Scientist: The target is the RNA-binding protein KhpA from Myxococcia: MNELVKTIVASIVDAPTEVRTFVVESGSTIVIELTVARDDIGKVIGRQGSMARSLRTILSNAATKLQRRSVLQIIE

The starting binder is an antibody Fv: VH: QVQLVESGGGVVQPGGSLRLSCAASGFTFSDYAMHWVRQVPGKGLEWVAIIYGKGGDTYYADSVQGRFTISRDNSKKTLFLRMNSLRAEDTAVYYCAKKLEGTNFFAYWGQGTLVTVSS VL: DIQMTQSPSTLSASVGDRVTITCRASQGIYIYVAWYQQKPGKAPKLLIYKASNLQSGVPSRFSGSGSGTEFTLTITSLQPEDFATYYCQQSTELLTFGQGTKVEIK

Structure prediction before any mutation:
């Protein structure tokens, strides 16, 4: 799941080498903490949160296959 | 030292318009997202809108989308909120806010400016 | 949307008391919670971030704990300046605040 997020985000941002993910399992929840370069945060969120919502939908569907919940924390 | 100072609040009739300003200092303004957060007097806090650094993307709470416009002038280090089609439920103290770097939590707040929407 | 529910809504306490305020999230949010203090006529002040980290300049009598869906703010020895309203806030999906807990004298 974290490699999927990292791959997608790396294709969107101006500084793909600054994209980092950190994964934690908290009960039945998979937490992915995403860090990008400061000037790239707007691209990852998107207009009216559209990109962040898309990323969260993809992760939610993948986590549901594992009978888990997901949290995507985008660090600003 | 980060400082945020809001202005432009006042009394306005329902359906009216108002523009809030926030003067920022003590940090590289253009590098950081800026937020508006509001509070009904004696009640809870509600996030209103964000604008990202380089005149970037915006995101609004559902309660204000389509009526409010967040904008910024990076050369003047100023954040704006243009409020149109104001309603009684928009009555609140409006705060300009900035997150603590590396977190998604608000470490820096102005003192707020009161907007009252009443007939 | 993730709702944050605080309890109690109002708490009466004396100087020197140990005070505990709770906040429950409607979904698991790991540790992405902050606590704010607000005094009348003032902006909120960040006390605790990421559930348990003390913000610079905040007295050590304040502490936070929890993960998942339940979080607490504790004041170990209440001081006169601590009578205020306290809010929790989640930052996982959008930004939502709890309804507040007013800590009053008595």
């Amino acid at each position: 799941m974290n490699e999927l997020v990292k791959t997608i985000v790396a294709s969107i941002v101006d500084a793909p080498t600054e994209v980092r993910t950190f994964v934690v399992e908290s009960g039945s929840t998979i937490v992915i903490e995403l860090t990008v370069a400061r000037d790239d945060i707007g691209k990852v969120i998107g207009r009216q949160g559209s990109m962040a919502r898309s990323l969260r939908t993809i992760l939610s569907n993948a986590a549901t296959k594992l009978q888990r919940r997901s949290v995507l924390q985008i660090i600003e | 030292q980060v400082q945020l100072v809001e202005s432009g609040g006042g009394v306005v009739q329902p359906g009216g318009s108002l523009r809030l300003s926030c003067a920022a200092s003590g940090f590289t303004f253009s590098d950081y997202a800026m937020h508006w957060v509001r509070q009904v007097p004696g009640k809870g806090l509600e996030w209103v809108a964000i604008i990202y650094g380089k005149g970037g993307d915006t995101y609004y709470a559902d309660s204000v989308q389509g009526r409010f416009t967040i904008s910024r002038d990076n050369s003047k280090k100023t954040l704006f909120l243009r409020m149109n089609s104001l309603r009684a439920e928009d009555t609140a103290v409006y705060y300009c806010a900035k997150k603590l770097e590396g977190t998604n939590f608000f470490a820096y707040w102005g003192q707020g400016t009161l907007v009252t929407v009443s007939s | 949307d993730i709702q944050m529910t605080q309890s109690p809504s109002t708490l009466s306490a004396s100087v020197g008391d140990r005070v505990t305020i709770t906040c429950r999230a409607s979904q698991g949010i790991y540790i992405y919670v902050a606590w704010y203090q607000q005094k009348p006529g003032k902006a909120p002040k960040l006390l605790i971030y990421k559930a348990s980290n003390l913000q610079s300049g905040v007295p050590s009598r304040f502490s936070g704990s929890g993960s998942g869906t339940e979080f607490t703010l504790t004041i170990t020895s209440l001081q006169p300046e601590d009578f205020a309203t306290y809010y929790c806030q989640q930052s996982t999906e959008l930004l939502t605040f709890g309804q507040g807990t007013k800590v009053e004298i008595k």

Where does it sit?

Colleague: Its heavy chain covers a helix and loop spanning target Arg38 to Gly49, plus Glu76. Its light chain lies mainly on the target's strands. Numbering is sequential along each chain. All structures and outcomes here are computed predictions, not measurements.

Scientist: Do heavy-chain glutamine in place of Tyr52 and asparagine in place of Thr58, with light-chain phenylalanine in place of Tyr30 and serine in place of Thr92, strengthen binding?

Colleague: No, predicted binding weakens, so the starting design remains the baseline. Gln52 keeps target Gly42 but loses the ring's packing against Ile41 and Ile45 and its hydrogen bond to Glu76. Ser92 loses a backbone hydrogen bond to target Arg56. Either loss could matter.

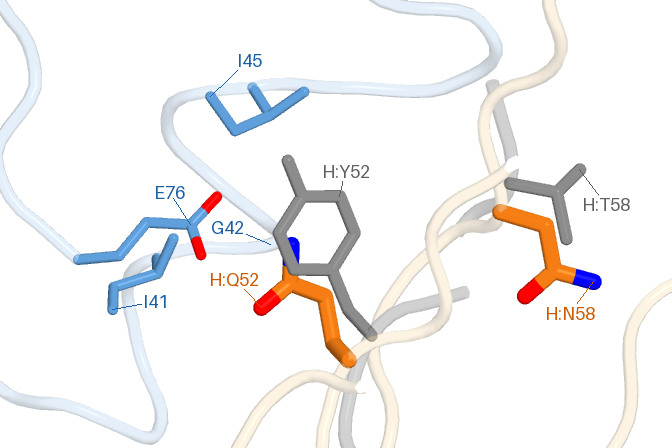
Heavy-chain Gln52 and Asn58 with target Ile41, Ile45 and Glu76; old side chains are gray, new ones orange and target residues blue. Dashes in these pictures mark polar contacts in a single prediction; only those that persist from model to model count as bonds in the text.

Scientist: Should heavy-chain phenylalanine in place of Tyr32 and glycine in place of Tyr59, with light-chain isoleucine in place of Tyr30 and glutamate in place of Tyr32, bind worse?

Colleague: Yes, far worse in the prediction, which yields no reliable pose. Removing rings that covered target Gln48, Val24 and Val31 may be responsible, as may putting an acid near target Glu33.

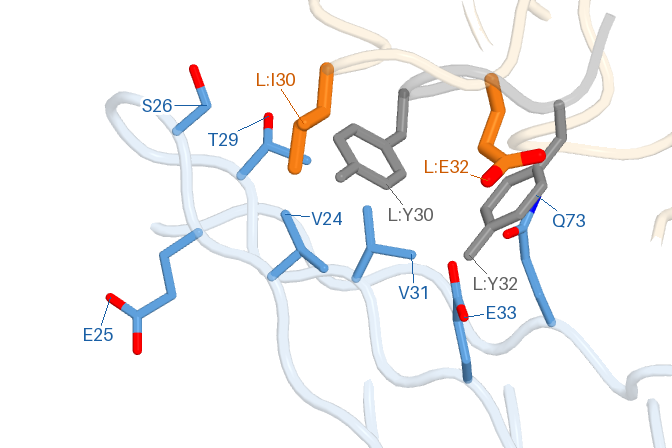
Light-chain Ile30 and Glu32 with target Val24, Val31 and Glu33.

Scientist: True or false: heavy-chain tryptophan in place of Tyr52, valine in place of Asp57 and aspartate in place of Glu101, with light-chain serine in place of Thr92, would outperform the baseline.

Colleague: False, it is predicted to underperform badly. Tryptophan might crowd the helix, and the shorter aspartate might miss target Arg38, but the pose is too uncertain to tell.

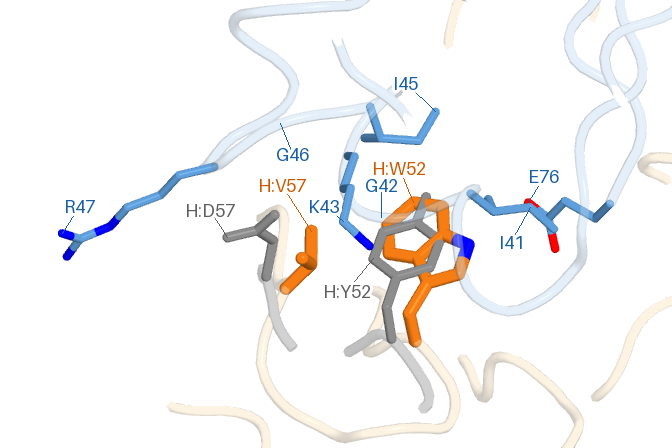
Heavy-chain Trp52 and Val57 with target Gly42, Ile45 and Gly46.

Scientist: Would heavy-chain glycine in place of Ala33 and arginine in place of His35 make binding weaker or stronger?

Colleague: Probably neither; the predictions are roughly equal. Arginine forms a salt bridge with target Glu76, which histidine only grazed, yet no benefit shows. The baseline stays.

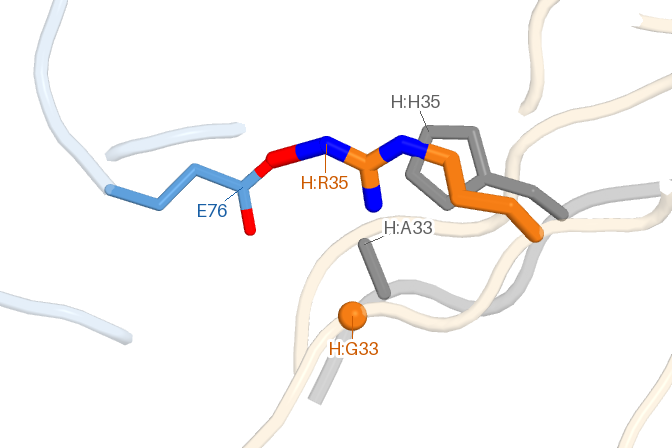
Heavy-chain Arg35 and Gly33 with target Glu76.

Scientist: Is the variant with heavy-chain valine in place of Asp57 and leucine in place of Lys99 predicted to bind more strongly?

Colleague: Yes, it appears stronger and becomes the baseline. Where aspartate made little contact, valine rests against target Gly42 and Gly46, whose lack of side chains lets a nonpolar group approach the backbone. Leu99 still contacts target Glu76 but gives up lysine's salt bridge. Neither edit can take sole credit.

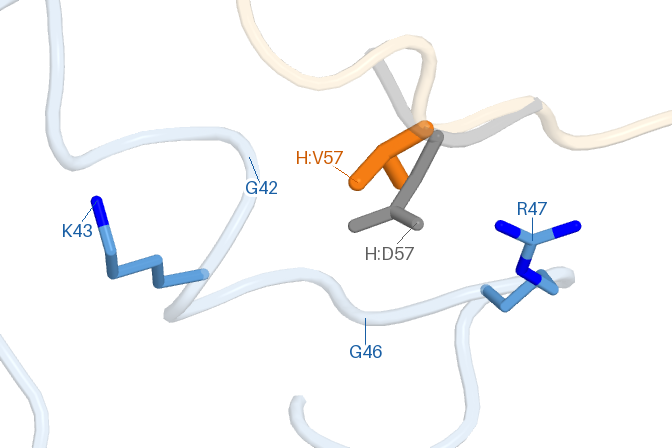
Heavy-chain Val57 with target Gly42 and Gly46.

Scientist: What is the impact of heavy-chain arginine in place of His35 and asparagine in place of Thr103?

Colleague: Predicted binding strength increases, and both edits carry forward. Arg35 again pairs with target Glu76, which position 103 only brushes before and after. Perhaps arginine is more useful now that heavy-chain Lys99 no longer supplies a charge, though Asn103 may contribute.

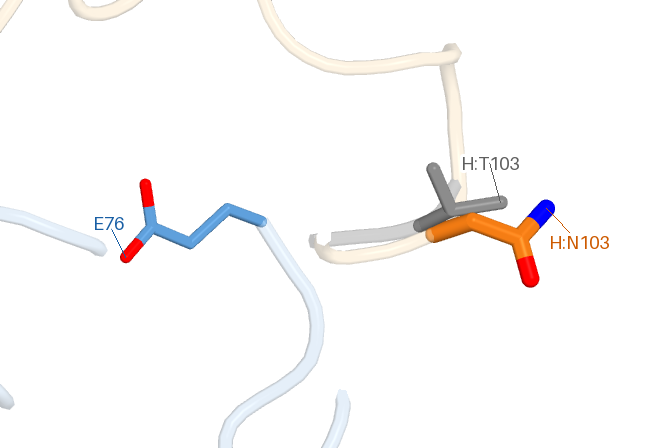
Heavy-chain Asn103 with target Glu76.

Scientist: Do heavy-chain glutamine in place of Glu101 and light-chain tyrosine in place of Thr92 bring stronger binding?

Colleague: No, modelled binding weakens sharply. Neutral glutamine loses the salt bridge to target Arg38, and heavy-chain Tyr52 loses contact with target Ile45. Tyr92 adds packing and a hydrogen bond with target Arg56, apparently without compensating.

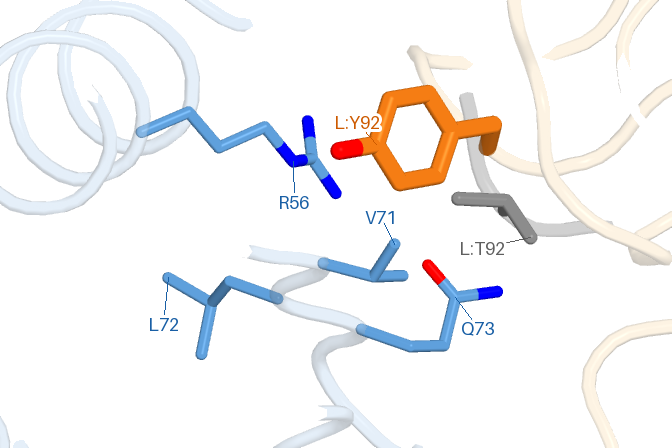
Light-chain Tyr92 with target Arg56 and Val71.

Scientist: Should we expect worse binding with heavy-chain arginine in place of Asn104 and light-chain phenylalanine in place of Gln27?

Colleague: Yes, it is expected to be worse. Arg104 trades asparagine's hydrogen bond to the backbone of target Glu76 for a salt bridge, while heavy-chain Tyr52 loses its hold on that residue. The longer side chain may disturb this area, outweighing Phe27's new packing against target Arg69 and Val71.

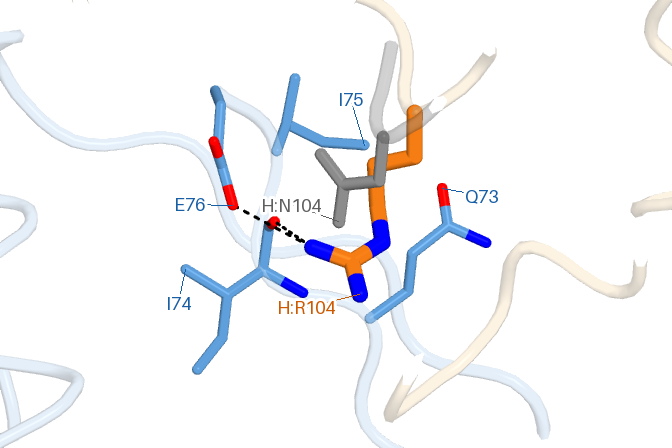
Heavy-chain Arg104 with target Gln73 through Glu76.

Scientist: True or false: light-chain histidine in place of Tyr32 and tryptophan in place of Thr92 would beat the baseline.

Colleague: False, predicted binding falls far short. Histidine still hydrogen-bonds to target Glu33 but loses tyrosine's packing against Val31, Glu33 and Val71. Trp92 reaches those valines, yet loses the backbone bond to target Arg56. Covering the same patch from elsewhere seems insufficient.

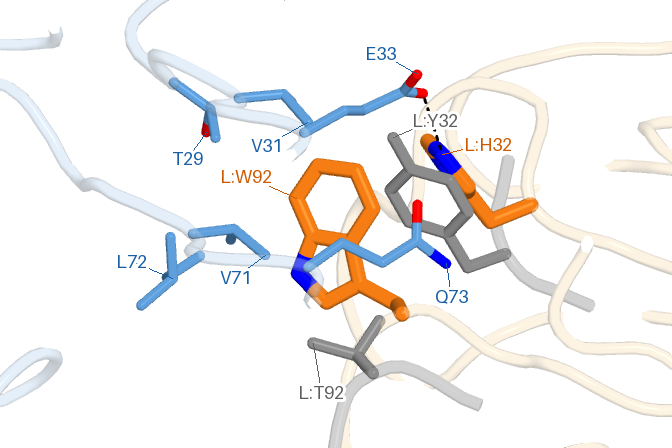
Light-chain His32 and Trp92 with target Val31, Glu33 and Val71.

Scientist: Would heavy-chain serine in place of Asp31, glycine in place of Ala33 and leucine in place of Phe106, with light-chain histidine in place of Gln55, weaken or strengthen binding?

Colleague: Strengthen it, by the prediction, so all four join the baseline. Ser31 gives up a salt bridge with target Arg38 but removes a negative charge near target Asp39, possibly easing repulsion. The other three make no lasting target contact, so the contacts leave this gain largely unexplained.

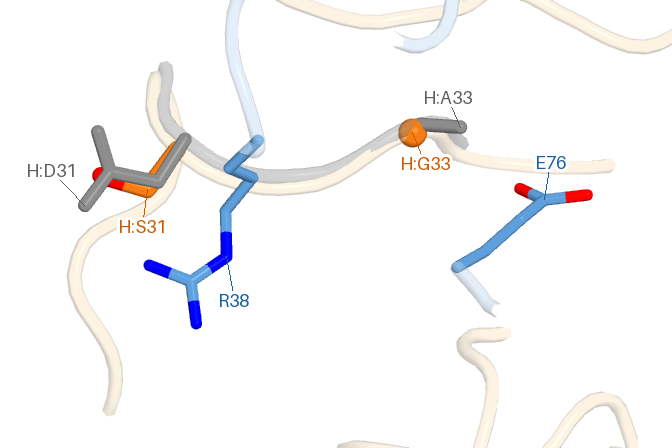
Heavy-chain Ser31 and Gly33 with target Arg38 and Glu76.

Scientist: Is the variant with light-chain alanine in place of both Tyr32 and Thr92 predicted to bind more strongly?

Colleague: No, it appears weaker. Ala32's methyl group cannot reproduce the ring's broad packing or its hydrogen bond to target Glu33, which also loses its salt bridge with light-chain Lys50. Ala92 drops the backbone bond to target Arg56.

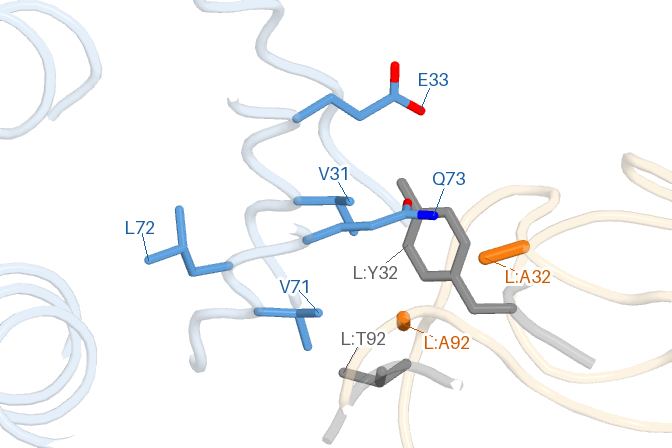
Light-chain Ala32 and Ala92 with target Val31, Glu33 and Gln73.

Scientist: What is the effect of light-chain leucine in place of Tyr30 and serine in place of Thr92?

Colleague: Computed binding strength drops steeply. Leucine keeps target Val24 and Val31 but misses Ser26, and serine again loses the bond to target Arg56. Since that bond uses the binder's backbone, threonine's branched side chain may help position the loop.

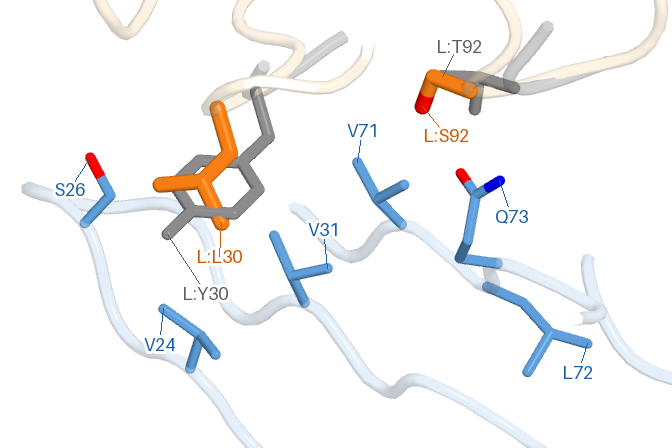
Light-chain Leu30 and Ser92 with target Val24, Ser26 and Val71.

Scientist: Do heavy-chain lysine in place of Leu99 and threonine in place of Asn103, with light-chain phenylalanine in place of Tyr30 and glutamine in place of Glu93, strengthen binding?

Colleague: No, predicted binding weakens. Lys99 hydrogen-bonds to the backbone of target Glu76 without regaining its salt bridge, perhaps because heavy-chain Arg35 fills that role. Gln93 stays against target Arg56 but lacks the complementary charge, while Phe30 keeps tyrosine's contacts. No single cause stands out.

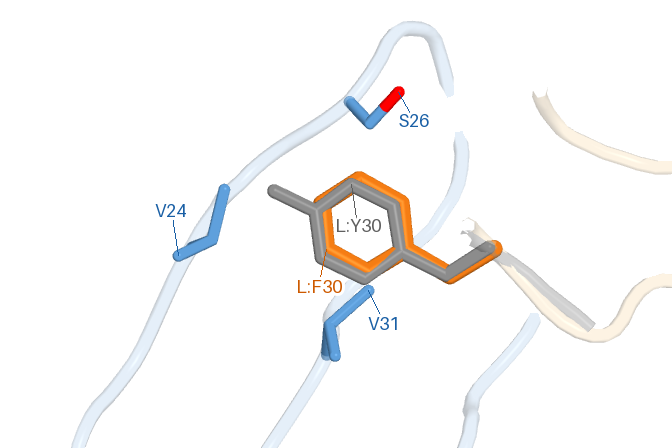
Light-chain Phe30 with target Val24, Ser26 and Val31.

Scientist: Should heavy-chain leucine in place of Val57 and asparagine in place of Leu99 bind worse than the baseline?

Colleague: Yes, the prediction is far worse. Leu57 still lies against target Gly42 and Gly46, whereas Asn99 scarcely reaches target Glu76. Losing leucine's nonpolar packing at 99 is a plausible cause, though extra bulk at 57 could also matter.

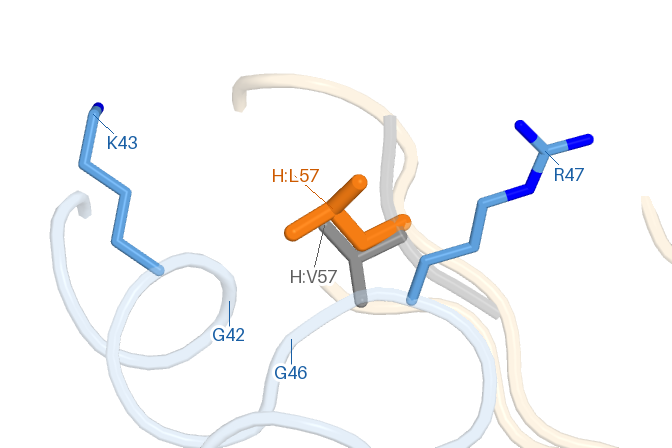
Heavy-chain Leu57 with target Gly42 and Gly46.

Scientist: True or false: heavy-chain tryptophan in place of Tyr32 and phenylalanine in place of Tyr59, with light-chain glutamate in place of Gly28 and phenylalanine in place of Tyr30, would outperform the baseline.

Colleague: False, it is predicted to underperform. The rings keep their partners, and Glu28 gains a hydrogen bond to target Thr29. However, target Gln48 loses its backbone bond with heavy-chain Thr58 and its packing with heavy-chain Gln65, which may loosen that edge.

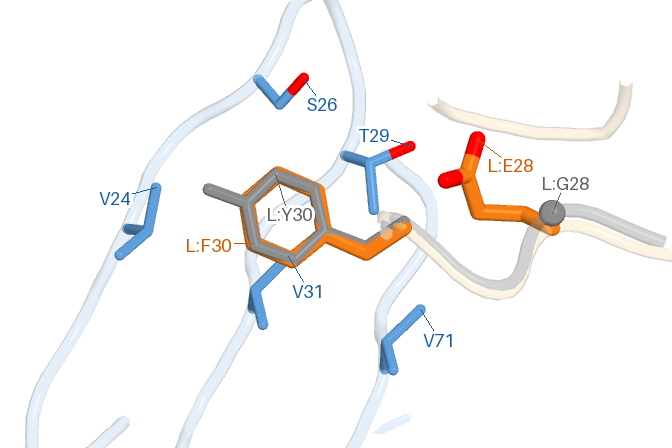
Light-chain Phe30 and Glu28 with target Val24, Thr29 and Val31.

Scientist: Which design is best overall?

Colleague: The one with heavy-chain Ser31, Gly33, Arg35, Val57, Leu99, Asn103 and Leu106, plus light-chain His55. Its interface is confidently modelled, and it is predicted to bind far better than the start: VH: QVQLVESGGGVVQPGGSLRLSCAASGFTFSSYGMRWVRQVPGKGLEWVAIIYGKGGVTYYADSVQGRFTISRDNSKKTLFLRMNSLRAEDTAVYYCAKLLEGNNFLAYWGQGTLVTVSS VL: DIQMTQSPSTLSASVGDRVTITCRASQGIYIYVAWYQQKPGKAPKLLIYKASNLHSGVPSRFSGSGSGTEFTLTITSLQPEDFATYYCQQSTELLTFGQGTKVEIK

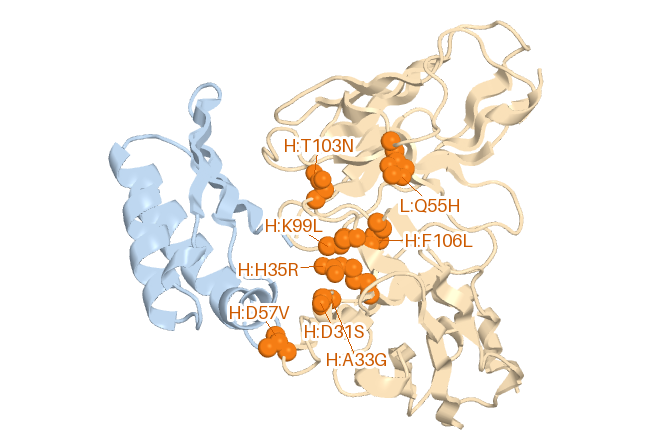
The final complex, with the target pale blue, the binder pale orange and side chains that differ from the start as orange spheres.

Scientist: So what does this target want from a binder?

Colleague: The predictions favor surrounding target Glu76 with heavy-chain partners: one positive charge at Arg35, nonpolar Leu99, aromatic Tyr52, and Gly102 and Asn104 bonding to its backbone. They also favor heavy-chain Val57 against the target's glycines, acidic Glu101 opposite target Arg38, and intact backbone bonds to target Gln48. On the light chain, they favor Tyr30 and Tyr32 over the strand valines, Lys50 opposite target Glu33, and threonine at 92.

They argue against shrinking those tyrosines, neutralizing heavy-chain Glu101 or replacing light-chain Thr92, although these edits always come in groups, so each preference is an inference.